# Reshaping a minibinder's interface with YusO

The target was the putative HTH-type transcriptional regulator YusO from Corynebacterium endometrii, possibly just one domain of it.

Target sequence: MHKTKGGKMDNVAEGRRQWAKHNGQESADILASVTSTIRLAQYFVSGGDKSLEPFGITFAQFELLTLLNYARRGYLPMSSIASRLQVPPPSLTHTVRKLEREGLLERTPDPQDKRSLRVSLTDQGTVLLSSATPAFNAFLASLELDSQARETLIEVSARLRGFEI

Starting minibinder, 90 residues: SKEEILEEVIDTAIEFFETIEKVKGEDEEIAKELEQILKDFMKEVFKELSKGSPKIVEGLEKIIEKYEKKFQAALKKYKKKKKKKKKKKQ

In silico complex, binder last:
């Protein structure tokens, strides 16, 4: 059983120990790698959400607004956004609808394709995003990811997801 | 111009955030109050932008001035309360 000083339980370490008993150490090490990564992702999302709380948006919403801000034409089709964020379309639709209701983005018909909607930032969305970006950058800096850790995380993630670096 | 006042809004919000970050290391209660002022500032800016008013520059200028005053007052008031509380302990 693996604990910090003070008795705090690391569920990844306990899961690894239990799995090794029944499935061998190599399998347990792979499991621990998988569960550690899931917990780290949850930690990142929670920290991002917290840093953005004064601005009333979540990490996922910040990502979407940022993507729109960098769009060269000032908009993106819904399908492009879903593809670039690698999220299921129903999840994207919920997020876009919420942000549209809050006045941060707008959806407009594509004059070249009636079946398609263009998504763009409003003035409110631009002001909000520009005001919030330093807070998000401060969160990133607080993670203290050294160069080696950053490169390892990026490389392993890309390789397992089937992408070149 | 509208572009200039939007930049001033952004600069004001960033200055508030940077001050809040400094205060967090000293007094979390004060930092939470200052965070609420930042939230309310952004809400009022959002409301003003939604109006589509021809007087948008004047409206945003008033909002900036209002919230700069609120922010400084909260910071000053809580500093005085901390000093007063410290003296009572002696």
């Amino acid at each position: 059983m693996h604990k910090t000083k003070g008795g705090k339980m690391d569920n990844v370490a306990e899961g690894r120990r239990q799995w090794a008993k029944h499935n061998g150490q190599e399998s347990a090490d792979i499991l621990a790698s998988v569960t550690s990564t899931i917990r780290l992702a949850q930690y990142f999302v929670s920290g991002g959400d917290k840093s953005l709380e004064p601005f009333g948006i979540t990490f996922a919403q910040f990502e979407l607004l940022t993507l729109l801000n960098y769009a060269r034409r000032g908009y993106l089709p819904m399908s492009s956004i879903a593809s670039r964020l690698q999220v299921p379309p129903p999840s994207l639709t919920h997020t876009v609808r919420k942000l549209e209701r809050e006045g941060l983005l707008e959806r407009t018909p594509d004059p070249q394709d009636k079946r398609s909607l263009r998504v763009s930032l409003t003035d409110q969305g631009t002001v909000l995003l520009s005001s919030a970006t330093p807070a998000f950058n401060a969160f990133l800096a607080s993670l203290e990811l050294d160069s080696q850790a950053r490169e390892t995380l990026i490389e392993v993630s890309a390789r397992l997801r089937g992408f070149e670096i | 111009s509208k572009e200039e006042i939007l930049e001033e809004v952004i600069d004001t919000a960033i200055e508030f955030f940077e001050t809040i970050e400094k205060v967090k290391g000293e007094d979390e209660e004060i930092a939470k109050e200052l965070e609420q002022i930042l939230k309310d500032f952004m809400k009022e800016v959002f409301k003003e932008l939604s109006k589509g008013s021809p007087k948008i520059v004047e409206g945003l200028e008033k909002i900036i001035e209002k919230y700069e005053k609120k922010f400084q007052a909260a910071l000053k008031k809580y500093k005085k309360k901390k000093k007063k509380k410290k003296k009572k302990k002696q």

Every structure and binding outcome here came from computation, not measurement.

The site was largely helical. Binder helix 1 laid L6, I10, I14 and F17 along target V127, S130, P134, A135 and A138, while its K2 formed a salt bridge with target D123. Binder helix 2 covered a neighboring surface that included target P54, F55, Q124, L128 and S131. Each variant was compared with the parent sequence, meaning the best design up to that point.

## 1. I10Y

The predicted interface for I10Y was far worse than that of the parent sequence, which was kept. Binder I10 had rested against target V127 and S130, whereas the variant could not be placed reliably. A large aromatic ring may not have fitted there.

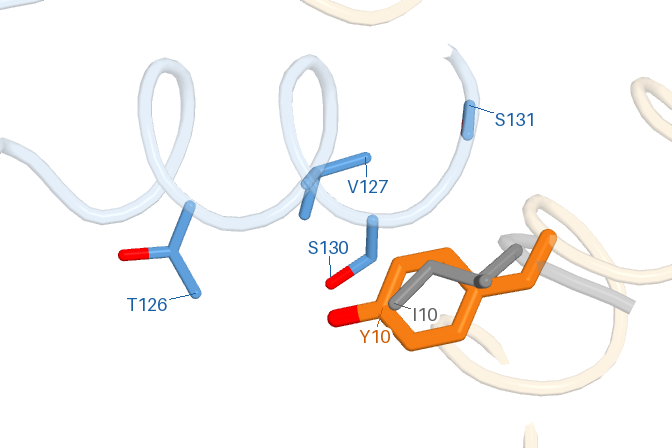
I10Y near target T126, V127, S130 and S131, with the old side chain gray, the new one orange and target residues blue. Throughout, dashed lines are the polar contacts of just the one model drawn; only those that persist from model to model count as bonds in the text.

## 2. L49I

With L49I in the binder, binding was predicted to improve, and the swap was carried forward. Both side chains packed against target Q124 from helix 2, so the contacts did not explain the gain. Isoleucine branches closer to the backbone, which may have subtly altered the fit.

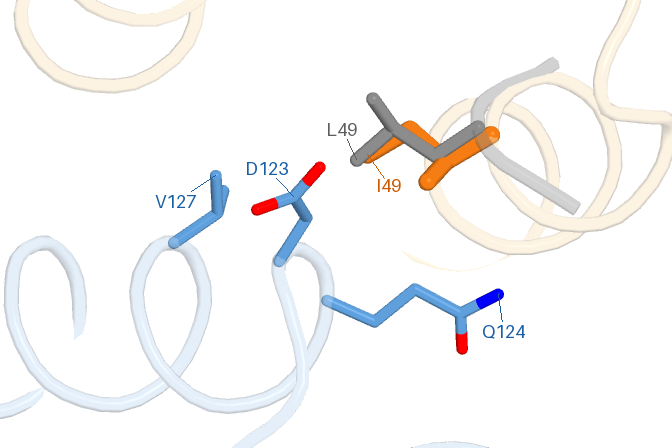
L49I beside target D123, Q124 and V127.

## 3. E35K

E35K was flagged for a predicted loss of affinity and set aside. The glutamate on helix 2 had grazed target P54, and the lysine found no lasting partner. Binder K39 gained a salt bridge with target E53, but that extra pairing evidently did not offset the cost of the charge reversal.

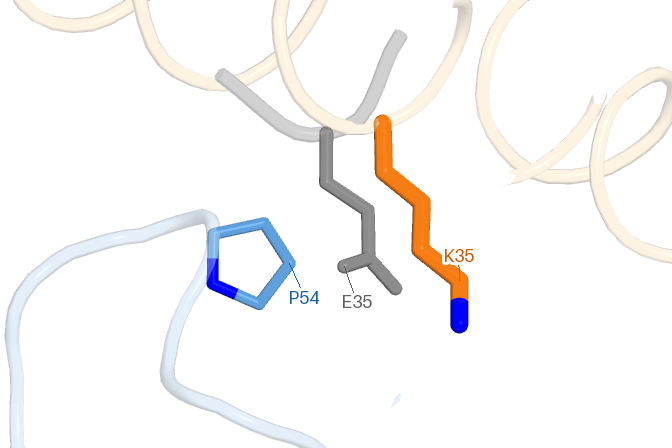
E35K beside target P54.

## 4. I10L

The modelled interface for I10L was much poorer than the parent's, and the swap was dropped. Isoleucine's packing against target V127 and S130 gave way to an uncertain binding arrangement. Since leucine is equally large and similarly hydrophobic, shape was the likely problem.

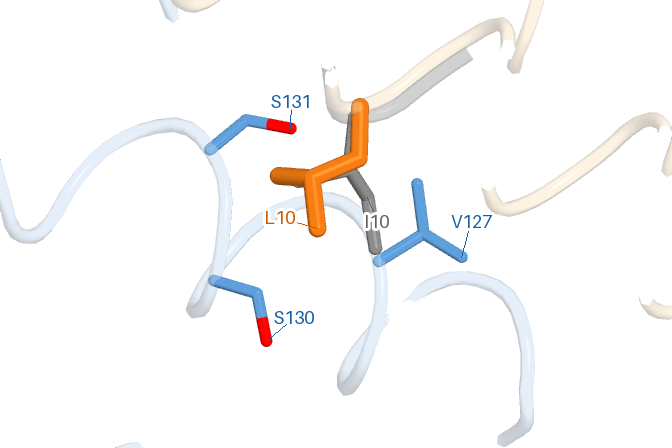
I10L with target V127, S130 and S131.

## 5. F46L+K82M

Introducing F46L+K82M was expected to strengthen binding, and both swaps joined the parent sequence. On helix 2, F46 had contacted target L104, Q124 and L128, with a backbone hydrogen bond to Q124. The smaller leucine kept only the packing on Q124 and L128, while binder K39 gained a salt bridge to target E53 and binder M42 settled against target F55 and S131.

Position 82, on binder helix 3, had no persistent target contact before or after. Leucine may have let helix 2 sit better, but neither swap was tested alone.

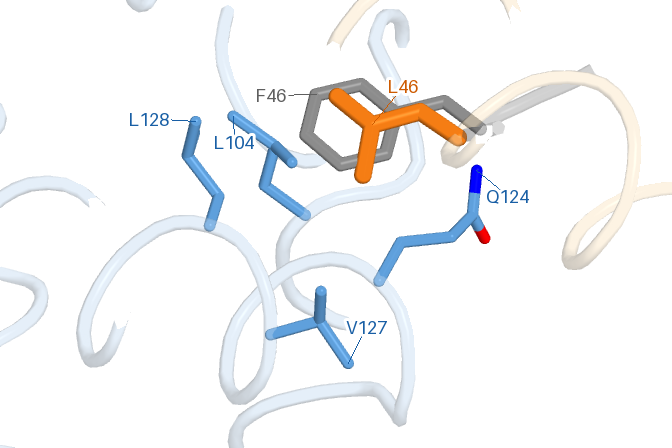
F46L among target L104, Q124, V127 and L128.

## 6. I10V

I10V registered as roughly neutral for predicted affinity, so isoleucine stayed. Valine preserved the packing against target V127 and S130. Unlike leucine and tyrosine, it shares isoleucine's branch at the beta carbon, suggesting that this position needed a compact, beta-branched shape.

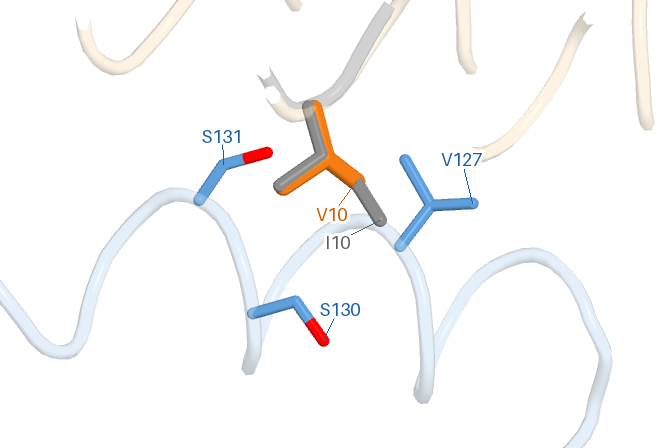
I10V with target V127, S130 and S131.

## 7. F17Y

The computed interface for F17Y was about equal to the parent's, and phenylalanine was retained. The ring on helix 1 still lay against target A135 and A138 but no longer against P134. This nonpolar patch apparently tolerated an added hydroxyl without rewarding it.

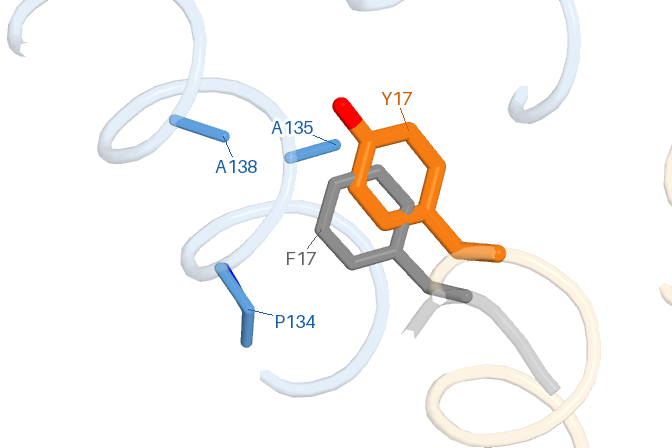
F17Y near target P134, A135 and A138.

## 8. V9I+M42K

With V9I+M42K, binding was predicted to weaken sharply, and neither swap was kept. Binder V9 had only brushed target V127, while binder M42 had nestled against target F55, L128 and S131. The variant had no dependable placement. Burying a charge in that largely hydrophobic patch was a plausible cause, though extra bulk at position 9 could have contributed.

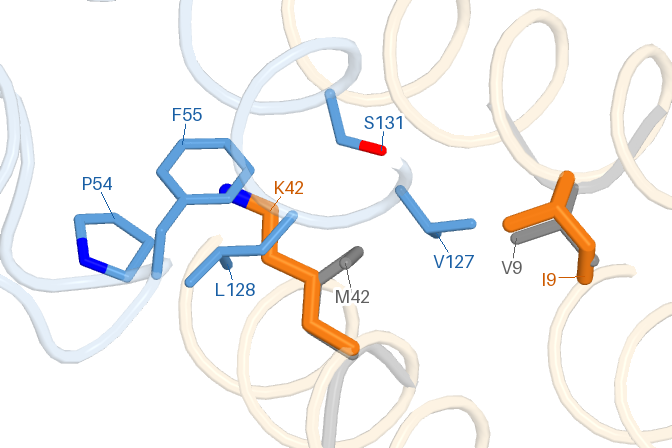
V9I+M42K laid onto the earlier design's pose, with target P54, F55, V127, L128 and S131.

## 9. A13V

A13V was flagged for a large predicted affinity loss and discarded. Alanine on helix 1 had scarcely reached target S131. Valine packed against both S131 and target F55, but binder I10 lost its contact with target V127. The added bulk may have acted as a wedge, making new contacts at the expense of an existing one.

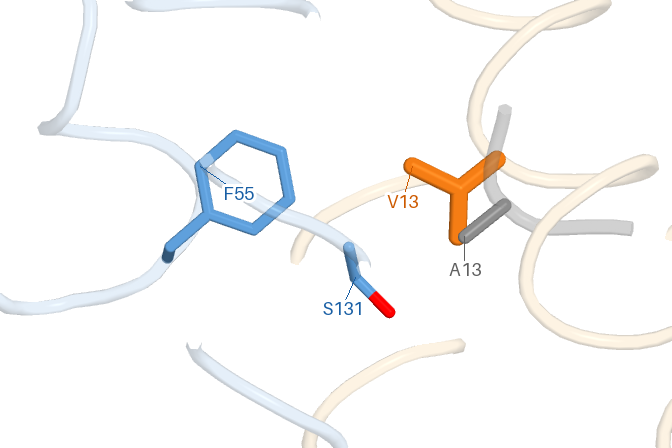
A13V beside target F55 and S131.

## 10. L46Q

The predicted interface for L46Q roughly matched the parent's, so leucine remained. Glutamine gave up target L128, still packed against target Q124 and added a backbone hydrogen bond to it. The polar gain may have balanced the hydrophobic loss.

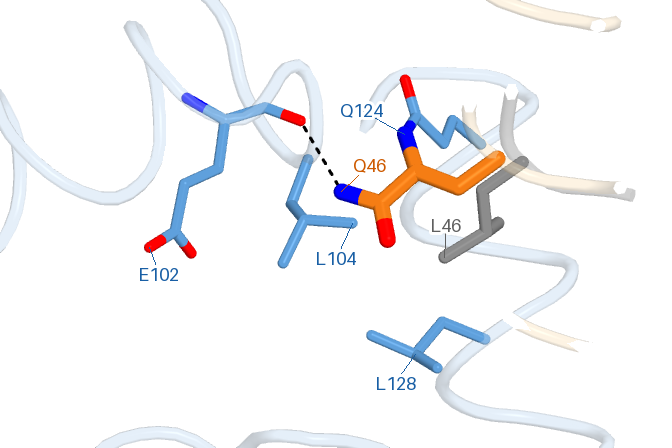
L46Q among target E102, L104, Q124 and L128.

## 11. V45A

Adding V45A was expected to improve binding, and this variant became the parent sequence. Valine on helix 2 had lightly touched target V127, and alanine made no stable contact. However, binder L46 now reached V127, and binder S50 packed against target Q124. Trimming a marginal side chain seemingly let its neighbors fit more closely.

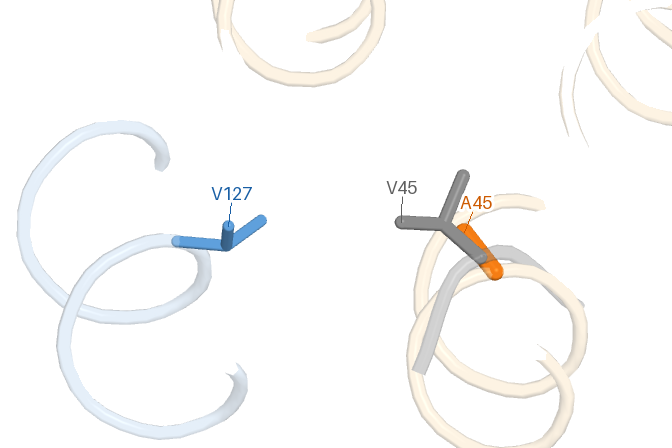
V45A beside target V127.

## 12. K39S+K88A

K39S+K88A registered little change in predicted affinity and was not adopted. Serine on helix 2 lost lysine's salt bridge with target E53 but stayed against target P54. Binder position 88, on helix 3, had no regular target partner in either form. The salt bridge therefore appeared dispensable.

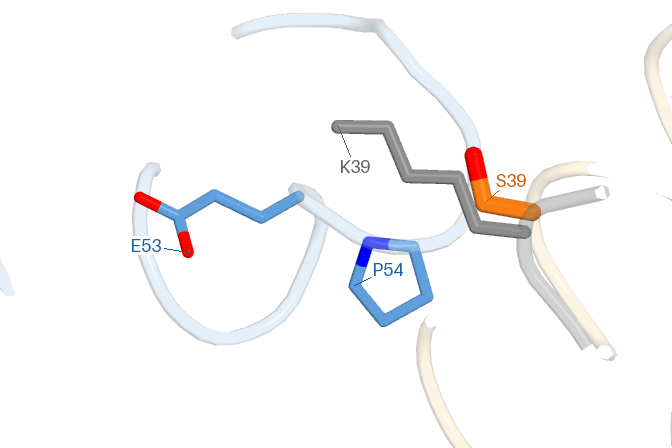
K39S near target E53 and P54.

## 13. I10L+L38S

The modelled interface for I10L+L38S fell far below the parent's, and both swaps were rejected. Binder I10 had contacted target V127 and S130, and binder L38 had covered target P54 and F55, but the variant gave no trustworthy complex. I10L had already been very damaging alone, so the cost of a small polar residue at 38 remained unknown.

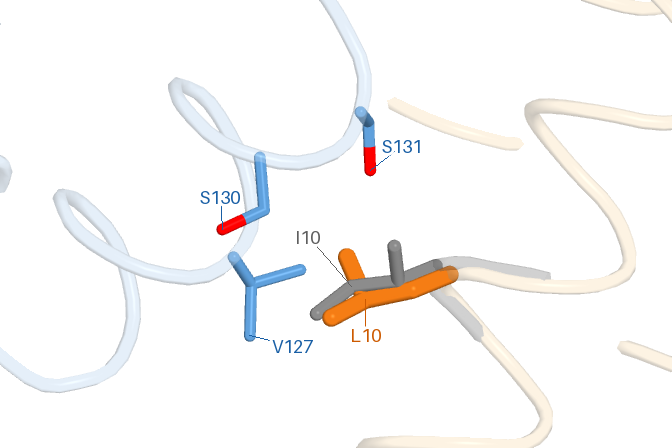
I10L, from the variant laid onto the earlier design's pose, with target V127, S130 and S131.

## 14. S50G

With S50G, binding was predicted to strengthen, and glycine entered the parent sequence. Serine on helix 2 had packed against target Q124, which glycine only skimmed. Removing the side chain may have eased crowding or freed the backbone to adjust.

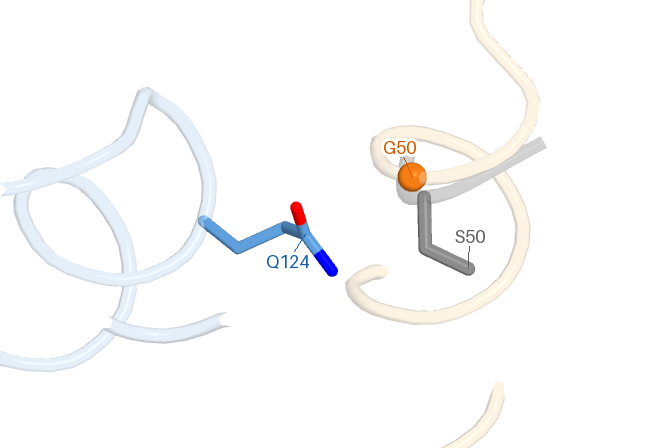
S50G beside target Q124.

## 15. G50A

G50A was flagged for lower predicted affinity, so glycine stayed. Alanine restored packing against target Q124, and binder L46 gained a backbone hydrogen bond to the same residue. Despite making more contact, both alanine and serine trailed glycine, supporting the inference that room or flexibility mattered here.

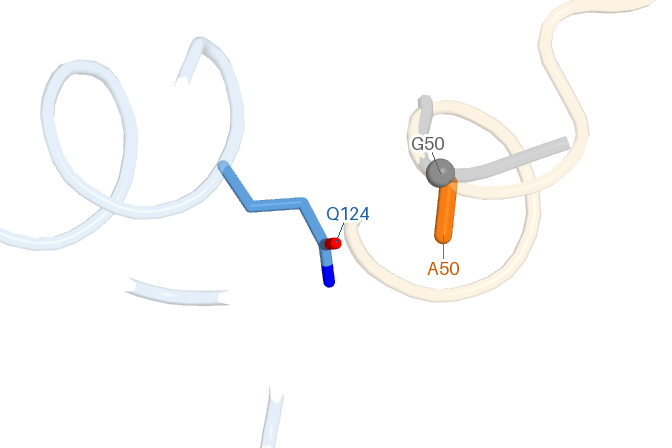
G50A beside target Q124.

## 16. E7Q+K39S

The computed interface for E7Q+K39S was better than the parent's, and both swaps were kept. Binder S39 exchanged lysine's salt bridge to target E53 for a hydrogen bond to the backbone of target P54, while still packing against that proline. E7Q removed a negative charge from helix 1, where neither residue consistently touched the target.

The hydrogen bond may have helped, but K39S+K88A had been neutral in an earlier parent, so the gain could not be assigned to either swap.

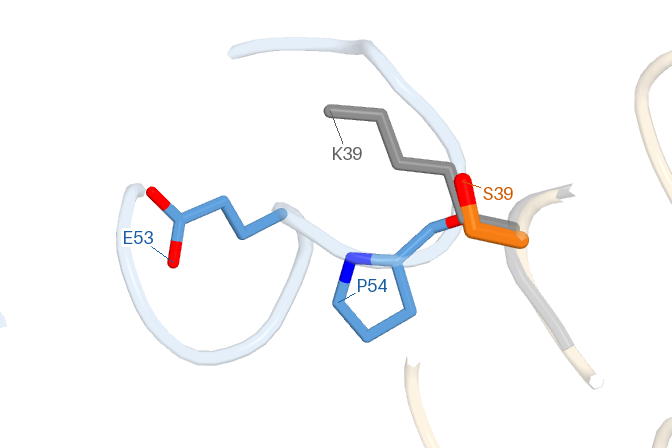
K39S with target E53 and P54.

## 17. K2H+L46S

Introducing K2H+L46S was predicted to weaken binding, and the parent sequence stood. Histidine on helix 1 replaced the salt bridge to target D123 with a hydrogen bond. Binder S46 formed hydrogen bonds with target Q124 but lost leucine's packing on Q124, V127 and L128. Either the missing charge pair or the reduced hydrophobic cover could have been responsible.

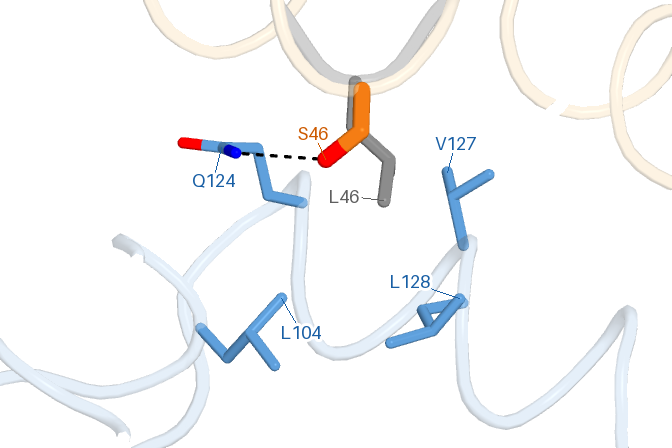
L46S among target L104, Q124, V127 and L128.

## What this target wants from a binder

The best design carried E7Q+K39S+V45A+F46L+L49I+S50G+K82M. Its interface was confidently modelled and predicted to be far better than the starting one.

Final sequence: SKEEILQEVIDTAIEFFETIEKVKGEDEEIAKELEQILSDFMKEALKEIGKGSPKIVEGLEKIIEKYEKKFQAALKKYKKKMKKKKKKKQ

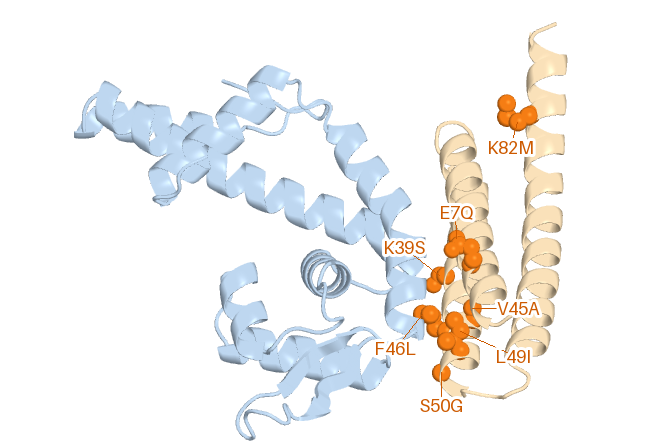
The final complex, with the target pale blue, the binder pale orange and side chains that differ from the start as orange spheres.

On binder helix 1, the predictions favored beta-branched isoleucine or valine at 10 against target V127 and S130, a small alanine at 13, and either phenylalanine or tyrosine at 17. Binder L6 and I14, never varied, added packing, and binder K2 paired with target D123.

On helix 2, the favored design placed hydrophobic L38 and M42 over target P54, F55 and L128, with binder S39 bonded to the P54 backbone. Around target Q124, the predictions accepted leucine or glutamine at binder position 46 and preferred isoleucine at 49, with little bulk beside them: alanine at 45 and glycine at 50.

They disfavored leucine or tyrosine at binder position 10, valine at 13, lysine at 35 and alanine at 50. Lysine at 42, histidine at 2 and serine at 38 or 46 were also suspect, though seen only in paired swaps. Overall, the predictions favored side chains of well-matched size and shape over simply adding contacts.